Shaping a nanobody against a cold shock domain

The surface this nanobody covers lies on a cold shock domain-containing protein from Piscirickettsiaceae. Its strands expose three phenylalanines, and asparagines, lysines and arginines lie around them, mostly in loops.

Target sequence: MKNMKFQGKVLNWNDEKGFGFVEPNGGGKRAFVHIKAFKPRSRRPVNGEIIVYELVQDNNNRYKAENIQFARDARHLKKRSQAKKRQSLG

Starting nanobody: QVQLQESGGGLVQPGGSLRLSCAASGTTLKNKYLGWYRQAPGKERELVASIYPDGATQYAESVEGRFTISRDNVKNTLYLQMNSLKPEDTAMYYCRDEIDDSWGQGTQVTVSS

A model of the two together, with the target as the first chain:
């Protein structure tokens, strides 16, 4: 698998067992999500929340998400980087 | 003891159909994340189809449109309906409980003239 980034919506989150799934935006393979794959883990996932992740396959070719971040956190970091570039030009 | 037992394999002509069954004992299949896998001689085991707790399904590209995974909660059995079979579908087929990592012993499917 290539090291591509995907976005998708958390669904069927089981808070007691710490797992659920992600439905990718725009189609593609649904993947297994484990709480331990979140980096950093700042809060509990909820159904409907958008995450950014890498799609990988395990030893039996099951799809799972790795290196997961909440999309709002990733968007925040991107906005700060763009603001710095605009200031340096000014 | 949790046990998964596949059945329904056999010899079939190209273009034919088979329905595989995976009967579970010692656990319930309701609302589980389950899959069918296959392994041809000399090849790695590959995911064929998945069924999620919410009933959604997902398929490998090689079988999409020909195979259907389904679950009967009353009979506690997972199924794989295989239509329009091709020689390249020849393999040992396994069911799996994806969370508990439980596998059946497999059922052979052979597609040949």
């Amino acid at each position: 698998m290539k090291n591509m980034k995907f976005q998708g919506k958390v669904l069927n989150w089981n808070d007691e067992k710490g797992f659920g799934f992600v439905e990718p935006n725009g189609g593609g393979k649904r993947a297994f999500v484990h709480i331990k794959a979140f980096k950093p883990r700042s809060r509990r996932p909820v159904n409907g929340e958008i995450i950014v992740y890498e799609l990988v396959q395990d030893n039996n070719n099951r799809y799972k998400a790795e290196n997961i971040q909440f999309a709002r956190d990733a968007r925040h970091l991107k906005k700060r980087s763009q603001a710095k570039k605009r200031q340096s030009l000014g | 003891q949790v046990q998964l037992q596949e059945s329904g394999g056999g010899l079939v002509q190209p273009g034919g159909s088979l329905r595989l069954s995976c009967a579970a004992s010692g656990t319930t299949l309701k609302n589980k994340y389950l899959g069918w896998y296959r392994q041809a001689p000399g090849k790695e085991r590959e995911l064929v189809a998945s069924i999620y707790p919410d009933g959604a399904t997902q398929y490998a590209e090689s079988v999409e449109g020909r195979f259907t995974i389904s679950r009967d909660n009353v009979k506690n059995t997972l199924y794989l309906q295989m239509n329009s079979l091709k020689p390249e579908d020849t393999a040992m087929y396994y069911c799996r409980d994806e969370i508990d990592d439980s596998w059946g012993q497999g059922t052979q499917v052979t597609v040949s003239s």

Every structure and change in binding described here comes from a computer prediction, with no lab measurement behind it. Residues are numbered sequentially along each chain, not by an antibody scheme. Each mutant is built on and compared with the template, meaning the best design so far. Swaps are always in the nanobody.

1. What does Asp54Asn + Arg96Gln do? Asp54, in CDR2, touches the target's Asn12 and forms a salt bridge with its Arg30, while Arg96, in CDR3, sits near the like charge of target Arg62. Prediction: the mutant scores far below the template, and no reliable binding pose emerges. Losing the salt bridge may outweigh any relief from repulsion, but the two swaps cannot be judged separately.

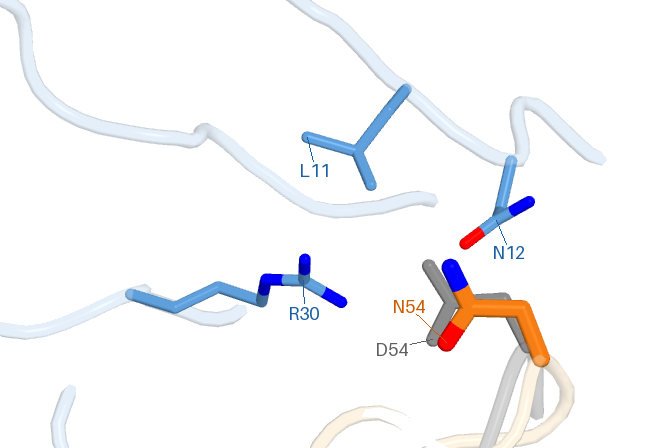
Asp54Asn laid onto the template's pose near target Leu11, Asn12 and Arg30, with the old side chain gray, the new one orange and the target's residues blue. Each close-up shows one of several predicted models, with close polar atoms joined by dashes; the description keeps to bonds found in a majority of the models.

2. How does Gln58Asp fare? Gln58, in CDR2, lies against target Lys29 and Arg30 and hydrogen-bonds to the Arg30 backbone. Prediction: the modelled interface deteriorates sharply, leaving the nanobody's placement uncertain. An acid looks attractive beside two basic residues, but aspartate is shorter and lacks glutamine's hydrogen-bond donor, which this spot may need.

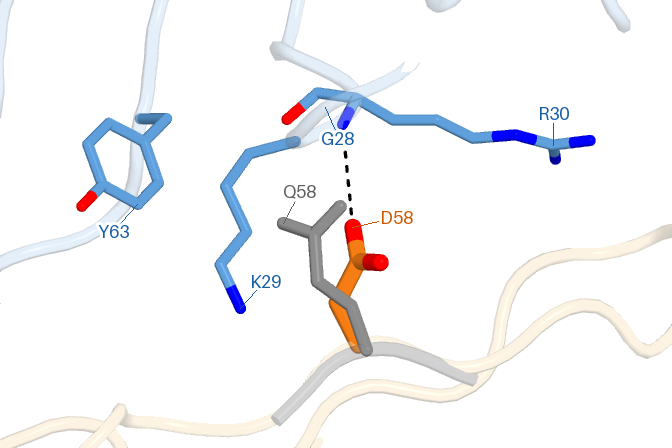
Gln58Asp with target Gly28, Lys29, Arg30 and Tyr63.

3. What happens with Glu98Trp? Glu98, in CDR3, only grazes target Arg62. Prediction: affinity is expected to be much lower, and no convincing complex forms. The swap puts a bulky ring in place of a negative charge near an arginine, so either crowding or lost attraction could be responsible.

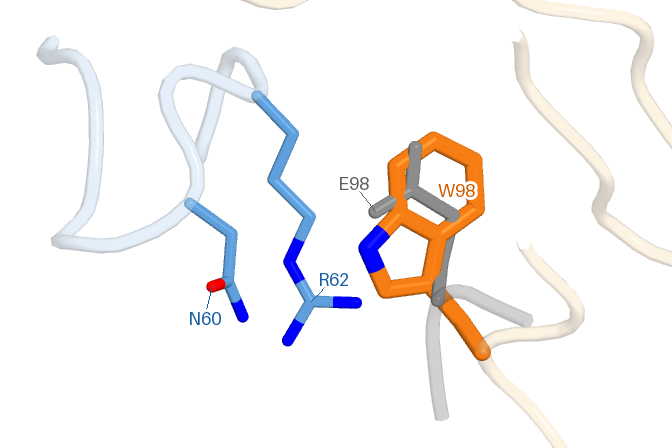
Glu98Trp with target Asn60 and Arg62.

4. What about Asp54Ser? This time the residue that touches target Asn12 and pairs with Arg30 changes alone. Prediction: the mutant scores well below the template, again without a dependable pose. Neither neutral replacement tried here can form a salt bridge, which suggests that the charge pair with Arg30 helps hold CDR2 in place.

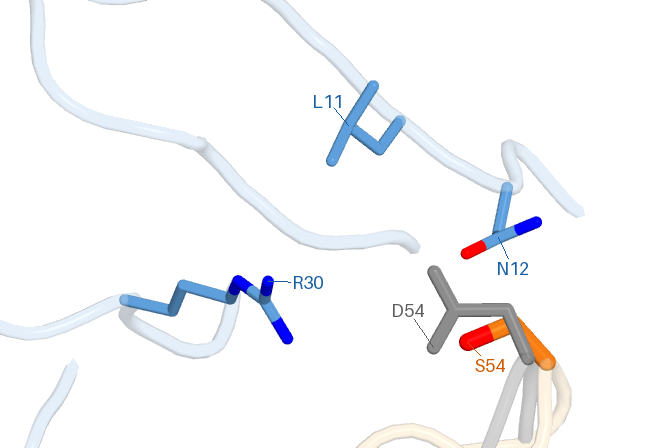
Asp54Ser with target Leu11, Asn12 and Arg30.

5. Where does Tyr52Trp + Arg96Lys lead? Tyr52, in CDR2, rests against target Phe21 and Arg30, and Arg96 is the positive charge near target Arg62. Prediction: the modelled interface improves, and this mutant becomes the template. Trp52 keeps both neighbors, and Lys96 still sits near Arg62. The backbone of framework Arg45 gains a hydrogen bond to target Asn60, while the nanobody's Tyr33 leaves target Phe32 and Arg62, and its Pro53 leaves Phe21. These mixed shifts do not reveal which swap is behind the gain.

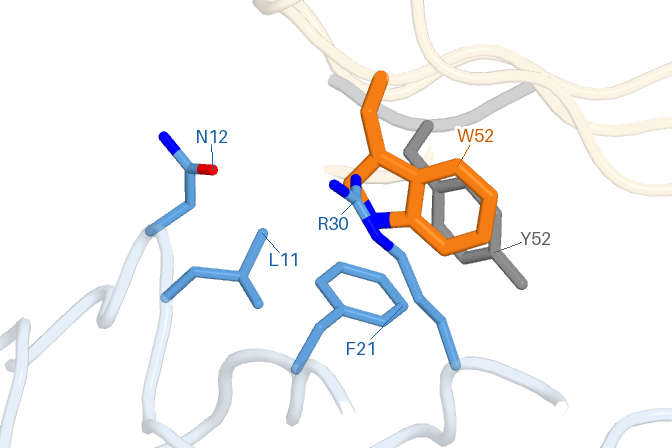
Tyr52Trp with target Leu11, Asn12, Phe21 and Arg30.

6. What does Trp52Phe change? The template's tryptophan contacts target Phe21 and Arg30. Prediction: affinity is computed to be higher, so Phe52 is carried forward with Lys96. Phenylalanine touches the same two residues, and Tyr33 and Pro53 recover the contacts they had just lost. Arg45 gives up its bond to Asn60, and Lys96 is no longer close to Arg62. A compact, wholly nonpolar ring may let its neighbors settle more closely against the target.

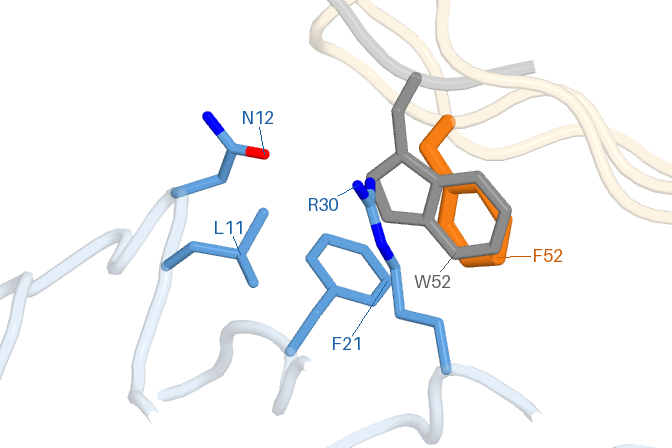
Trp52Phe with target Leu11, Asn12, Phe21 and Arg30.

7. How does Gln58Glu + Ile99Met turn out? Gln58 holds the backbone of target Arg30 and touches Lys29, while Ile99, in CDR3, leans on target Phe19 and Phe32. Prediction: this pair scores far below the template, with no trustworthy pose. Glutamate has glutamine's length but not its donor group, and methionine is more flexible than branched isoleucine. Either difference could matter.

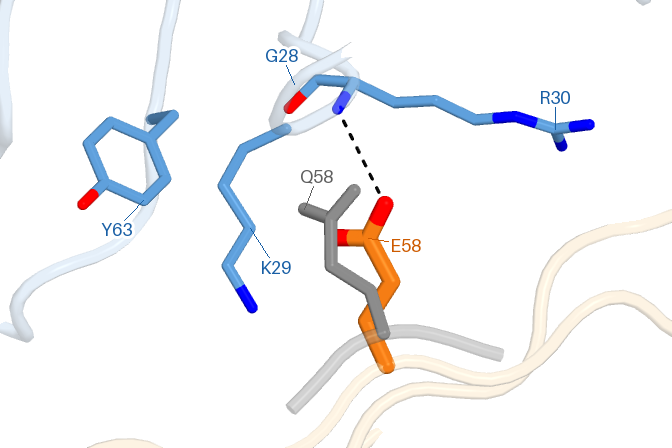
Gln58Glu with target Gly28, Lys29, Arg30 and Tyr63.

8. What is the effect of Glu98Phe? In the current template, Glu98 forms a salt bridge with target Arg62. Prediction: the modelled interface deteriorates. Phe98 only brushes target Phe19 and Arg62. The nanobody's Arg45 bonds to Asn60 and its Pro53 reaches Asn12, but Tyr33 loses Phe32 and Arg62, and Ile99 loses Phe32. As with tryptophan earlier, a ring seems a poor substitute for an acid beside this arginine.

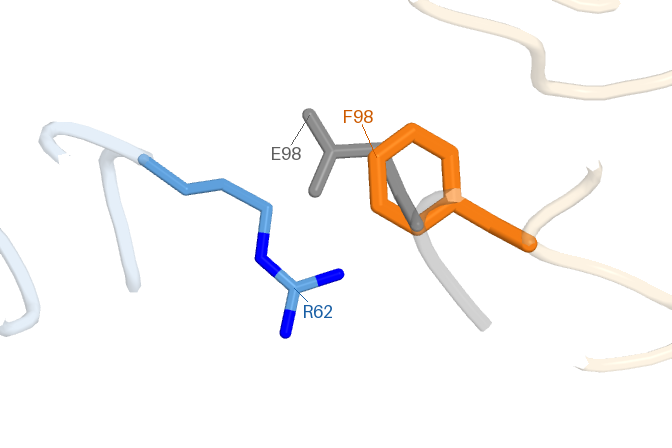
Glu98Phe with target Arg62.

9. What follows from Phe52Tyr? The swap restores the starting residue where Phe52 meets target Phe21 and Arg30, with Lys96 still in place. Prediction: expected affinity is much lower. Tyr52 touches the same two residues, so the contacts do not explain the drop. The only chemical difference is a hydroxyl, which may be awkward to fit or costly to shield from water.

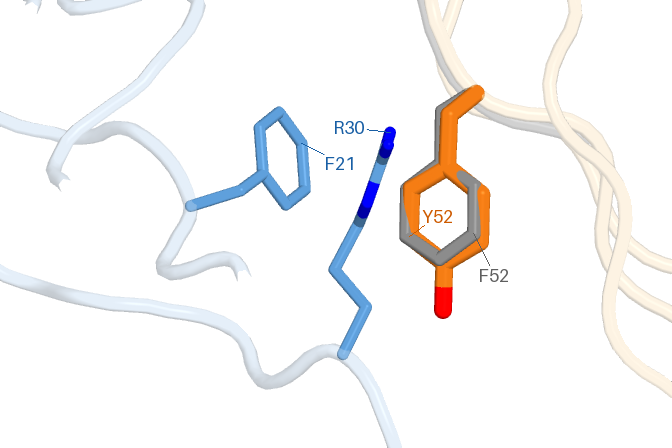
Phe52Tyr with target Phe21 and Arg30.

10. How does Phe52Glu + Tyr59Asn compare? Phe52 sits against target Phe21 and Arg30, and Tyr59, also in CDR2, hydrogen-bonds to target Lys29 through its backbone. Prediction: the mutant falls far below the template and finds no settled position on the target. Glutamate might pair with Arg30, but it offers Phe21 no ring. The change at position 59 may contribute too.

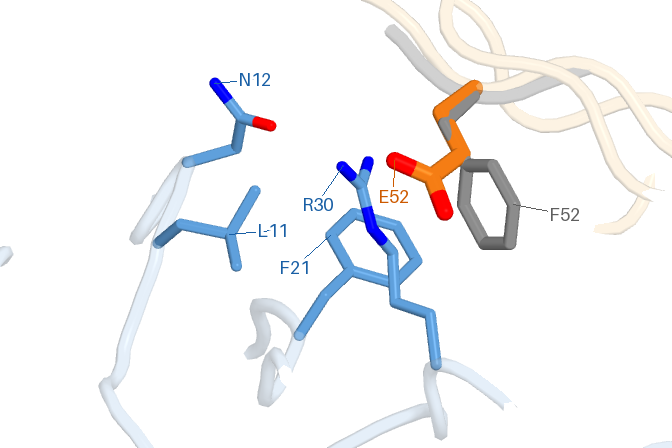
Phe52Glu laid onto the template's pose near target Leu11, Asn12, Phe21 and Arg30.

11. And Phe52Gln on its own? A neutral, polar chain replaces the ring beside target Phe21 and Arg30. Prediction: the modelled interface deteriorates severely, and the pose is unreliable. With no added charge or second swap involved, the likely cause is the loss of a flat, nonpolar surface against Phe21.

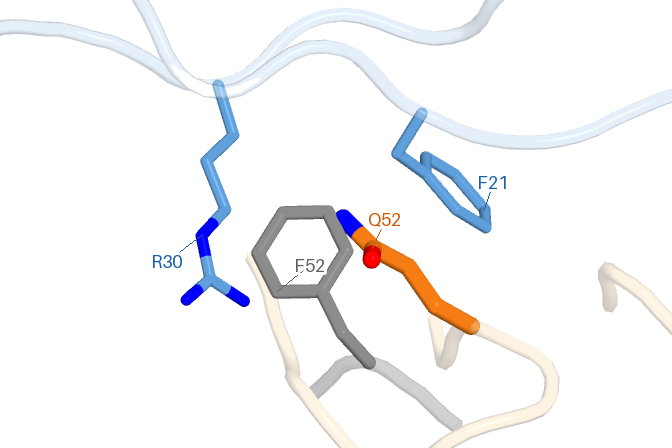
Phe52Gln with target Phe21 and Arg30.

12. What comes of Pro53Val? Pro53, in CDR2, touches target Phe21. Prediction: computed affinity is far lower. Val53 makes only glancing contact with target Asn12, and Ile99 loses Phe32, although framework Glu64 gains a salt bridge to target Lys29. Proline restricts the backbone, so it may shape the turn that presents Phe52 and Asp54 to the target.

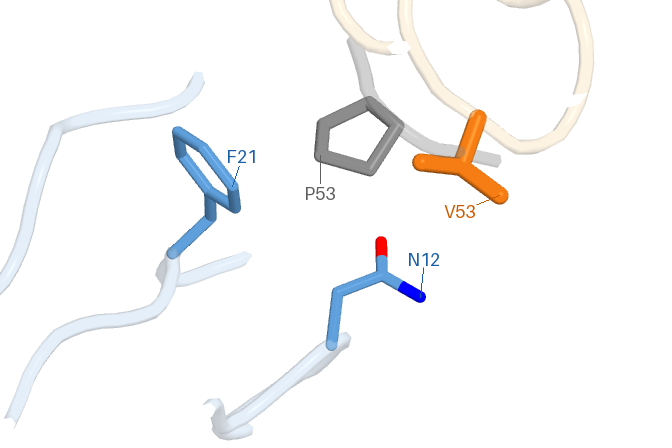
Pro53Val with target Asn12 and Phe21.

13. What does Tyr33Glu do? Tyr33, in CDR1, spans target Phe21, Phe32 and Arg62. Prediction: the mutant scores far below the template. Glu33 still touches Phe21 and forms a salt bridge with Arg62, which Glu98 also now lies against. However, both position 33 and Ile99 lose Phe32. A new charge pair apparently cannot make up for removing a ring from this aromatic patch.

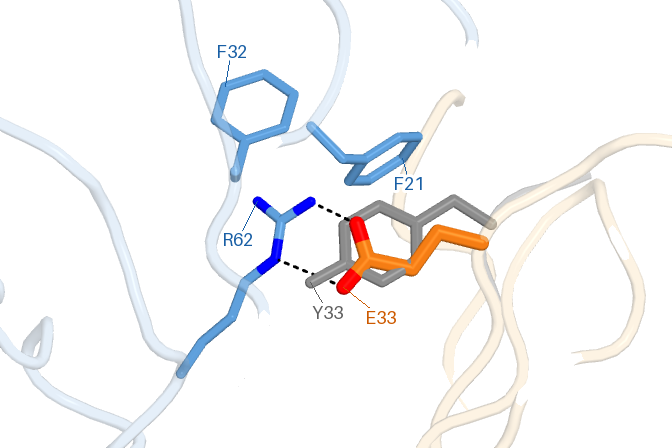
Tyr33Glu with target Phe21, Phe32 and Arg62.

14. How does Ala56Gly + Gln58Glu fare? Ala56, in CDR2, just grazes target Arg30, while Gln58 contacts Lys29 and bonds to the Arg30 backbone. Prediction: modelled affinity is much lower, with no clear binding arrangement. Glycine may loosen the loop, so the cause is ambiguous. Still, all three mutants with an acid at position 58 share this outcome, consistent with a need for glutamine's amide.

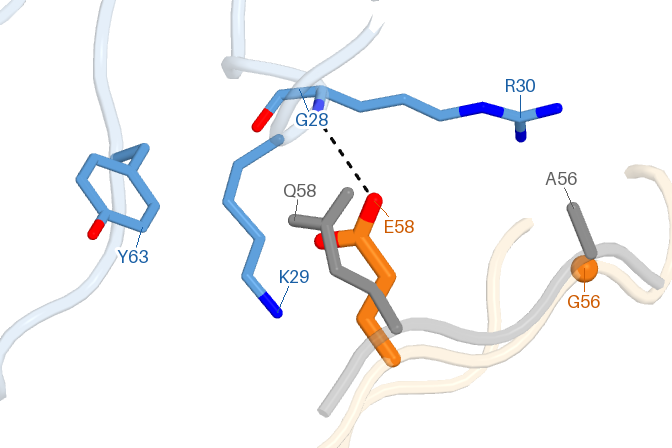
Gln58Glu, made together with Ala56Gly, with target Gly28, Lys29, Arg30 and Tyr63.

15. What happens with Asp97Ser? Asp97, in CDR3, makes no lasting contact with the target. Prediction: the mutant scores above the template and takes its place. Ser97 makes no lasting contact either, but other nanobody residues shift. Glu98 gains target Phe19, Pro53 moves from Phe21 to Asn12, and the Arg45 backbone bonds to Asn60, while Tyr33 lets go of Phe32 and Arg62. The benefit is probably indirect, perhaps a change in how CDR3 sits.

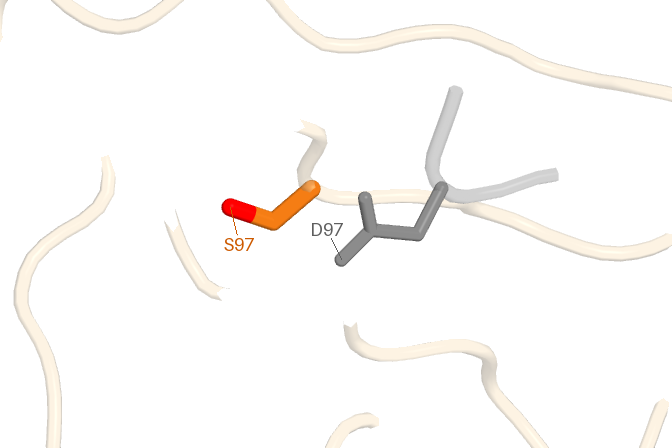
Asp97Ser, with no target residue close enough to be drawn.

16. What about Asp100Tyr? Asp100 is another CDR3 residue with no steady partner on the target. Prediction: the modelled interface deteriorates. Tyr100 finds no partner either, and the neighboring Ile99 loses the contacts it makes in this template with target Asn14 and Lys17. The swap may disturb the loop that positions Ile99.

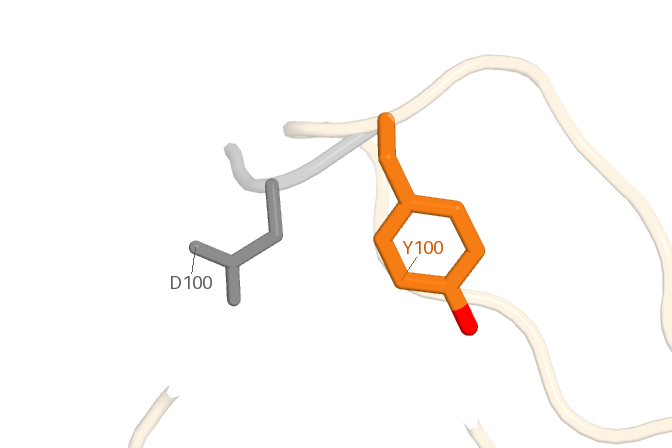
Asp100Tyr, with no target residue close enough to be drawn.

17. Where does Tyr59Phe + Asp100Tyr land? Tyr59 bonds to target Lys29 through its backbone, and Asp100 has no steady contact. Prediction: expected affinity is lower than the template's. Phe59 keeps the backbone bond, which does not involve the hydroxyl, and Tyr100 again goes unpartnered. Glu98 loses target Phe32, and Ile99 loses Asn14 and Phe19. Since Asp100Tyr alone also scores below the template, it could account for the decline.

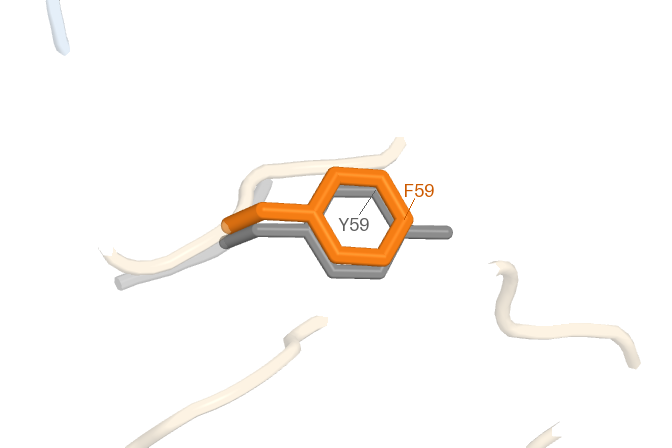
Tyr59Phe, with no target residue close enough to be drawn.

The best design overall is mutant 15, which differs from the start by Tyr52Phe + Arg96Lys + Asp97Ser. It scores far above the starting nanobody, and its interface is predicted with confidence.

Final nanobody: QVQLQESGGGLVQPGGSLRLSCAASGTTLKNKYLGWYRQAPGKERELVASIFPDGATQYAESVEGRFTISRDNVKNTLYLQMNSLKPEDTAMYYCKSEIDDSWGQGTQVTVSS

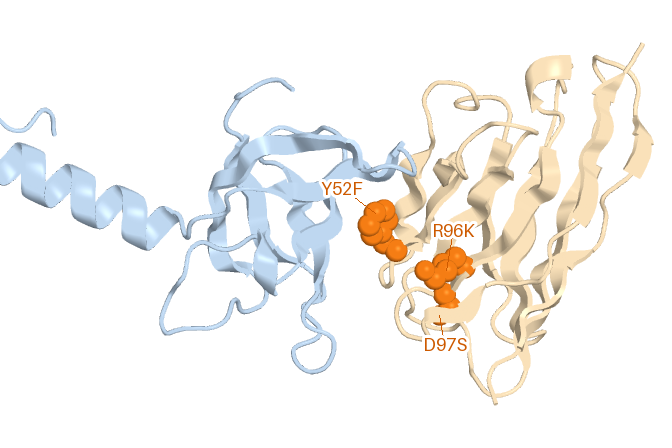
The whole final complex, with the target pale blue, the nanobody pale orange and the side chains that differ from the start as orange spheres.

So what does this target want? On its exposed phenylalanines, the predictions favor rings and nonpolar surface. The nanobody's Phe52 and Tyr33 both meet target Phe21, with phenylalanine preferred at position 52 over tryptophan, tyrosine or glutamine, and Pro53 preferred to valine next door. Ile99 covers target Phe19, Asn14 and Lys17, though it is never swapped alone.

At the basic residues, the predictions favor specific partners: Asp54 for target Arg30, Glu98 for target Arg62, and neutral Gln58 for the Arg30 backbone. Glu98 also lies against Phe19 and Phe32, while the Tyr59 backbone and Glu64 engage target Lys29. The nanobody's framework adds untested contacts, with Tyr37, Arg45, Glu46 and Leu47 lining the target's Asn60 to Arg62 stretch. Away from direct contact, serine is favored over aspartate at position 97, whereas Lys96 has no separately established benefit.

The predictions argue against acids at positions 33 and 58, neutral replacements for Asp54, ringless polar chains at 52, aromatics at 98 and tyrosine at 100. Although this surface is rich in positive charge, no mutant that introduces an acid scores above its template.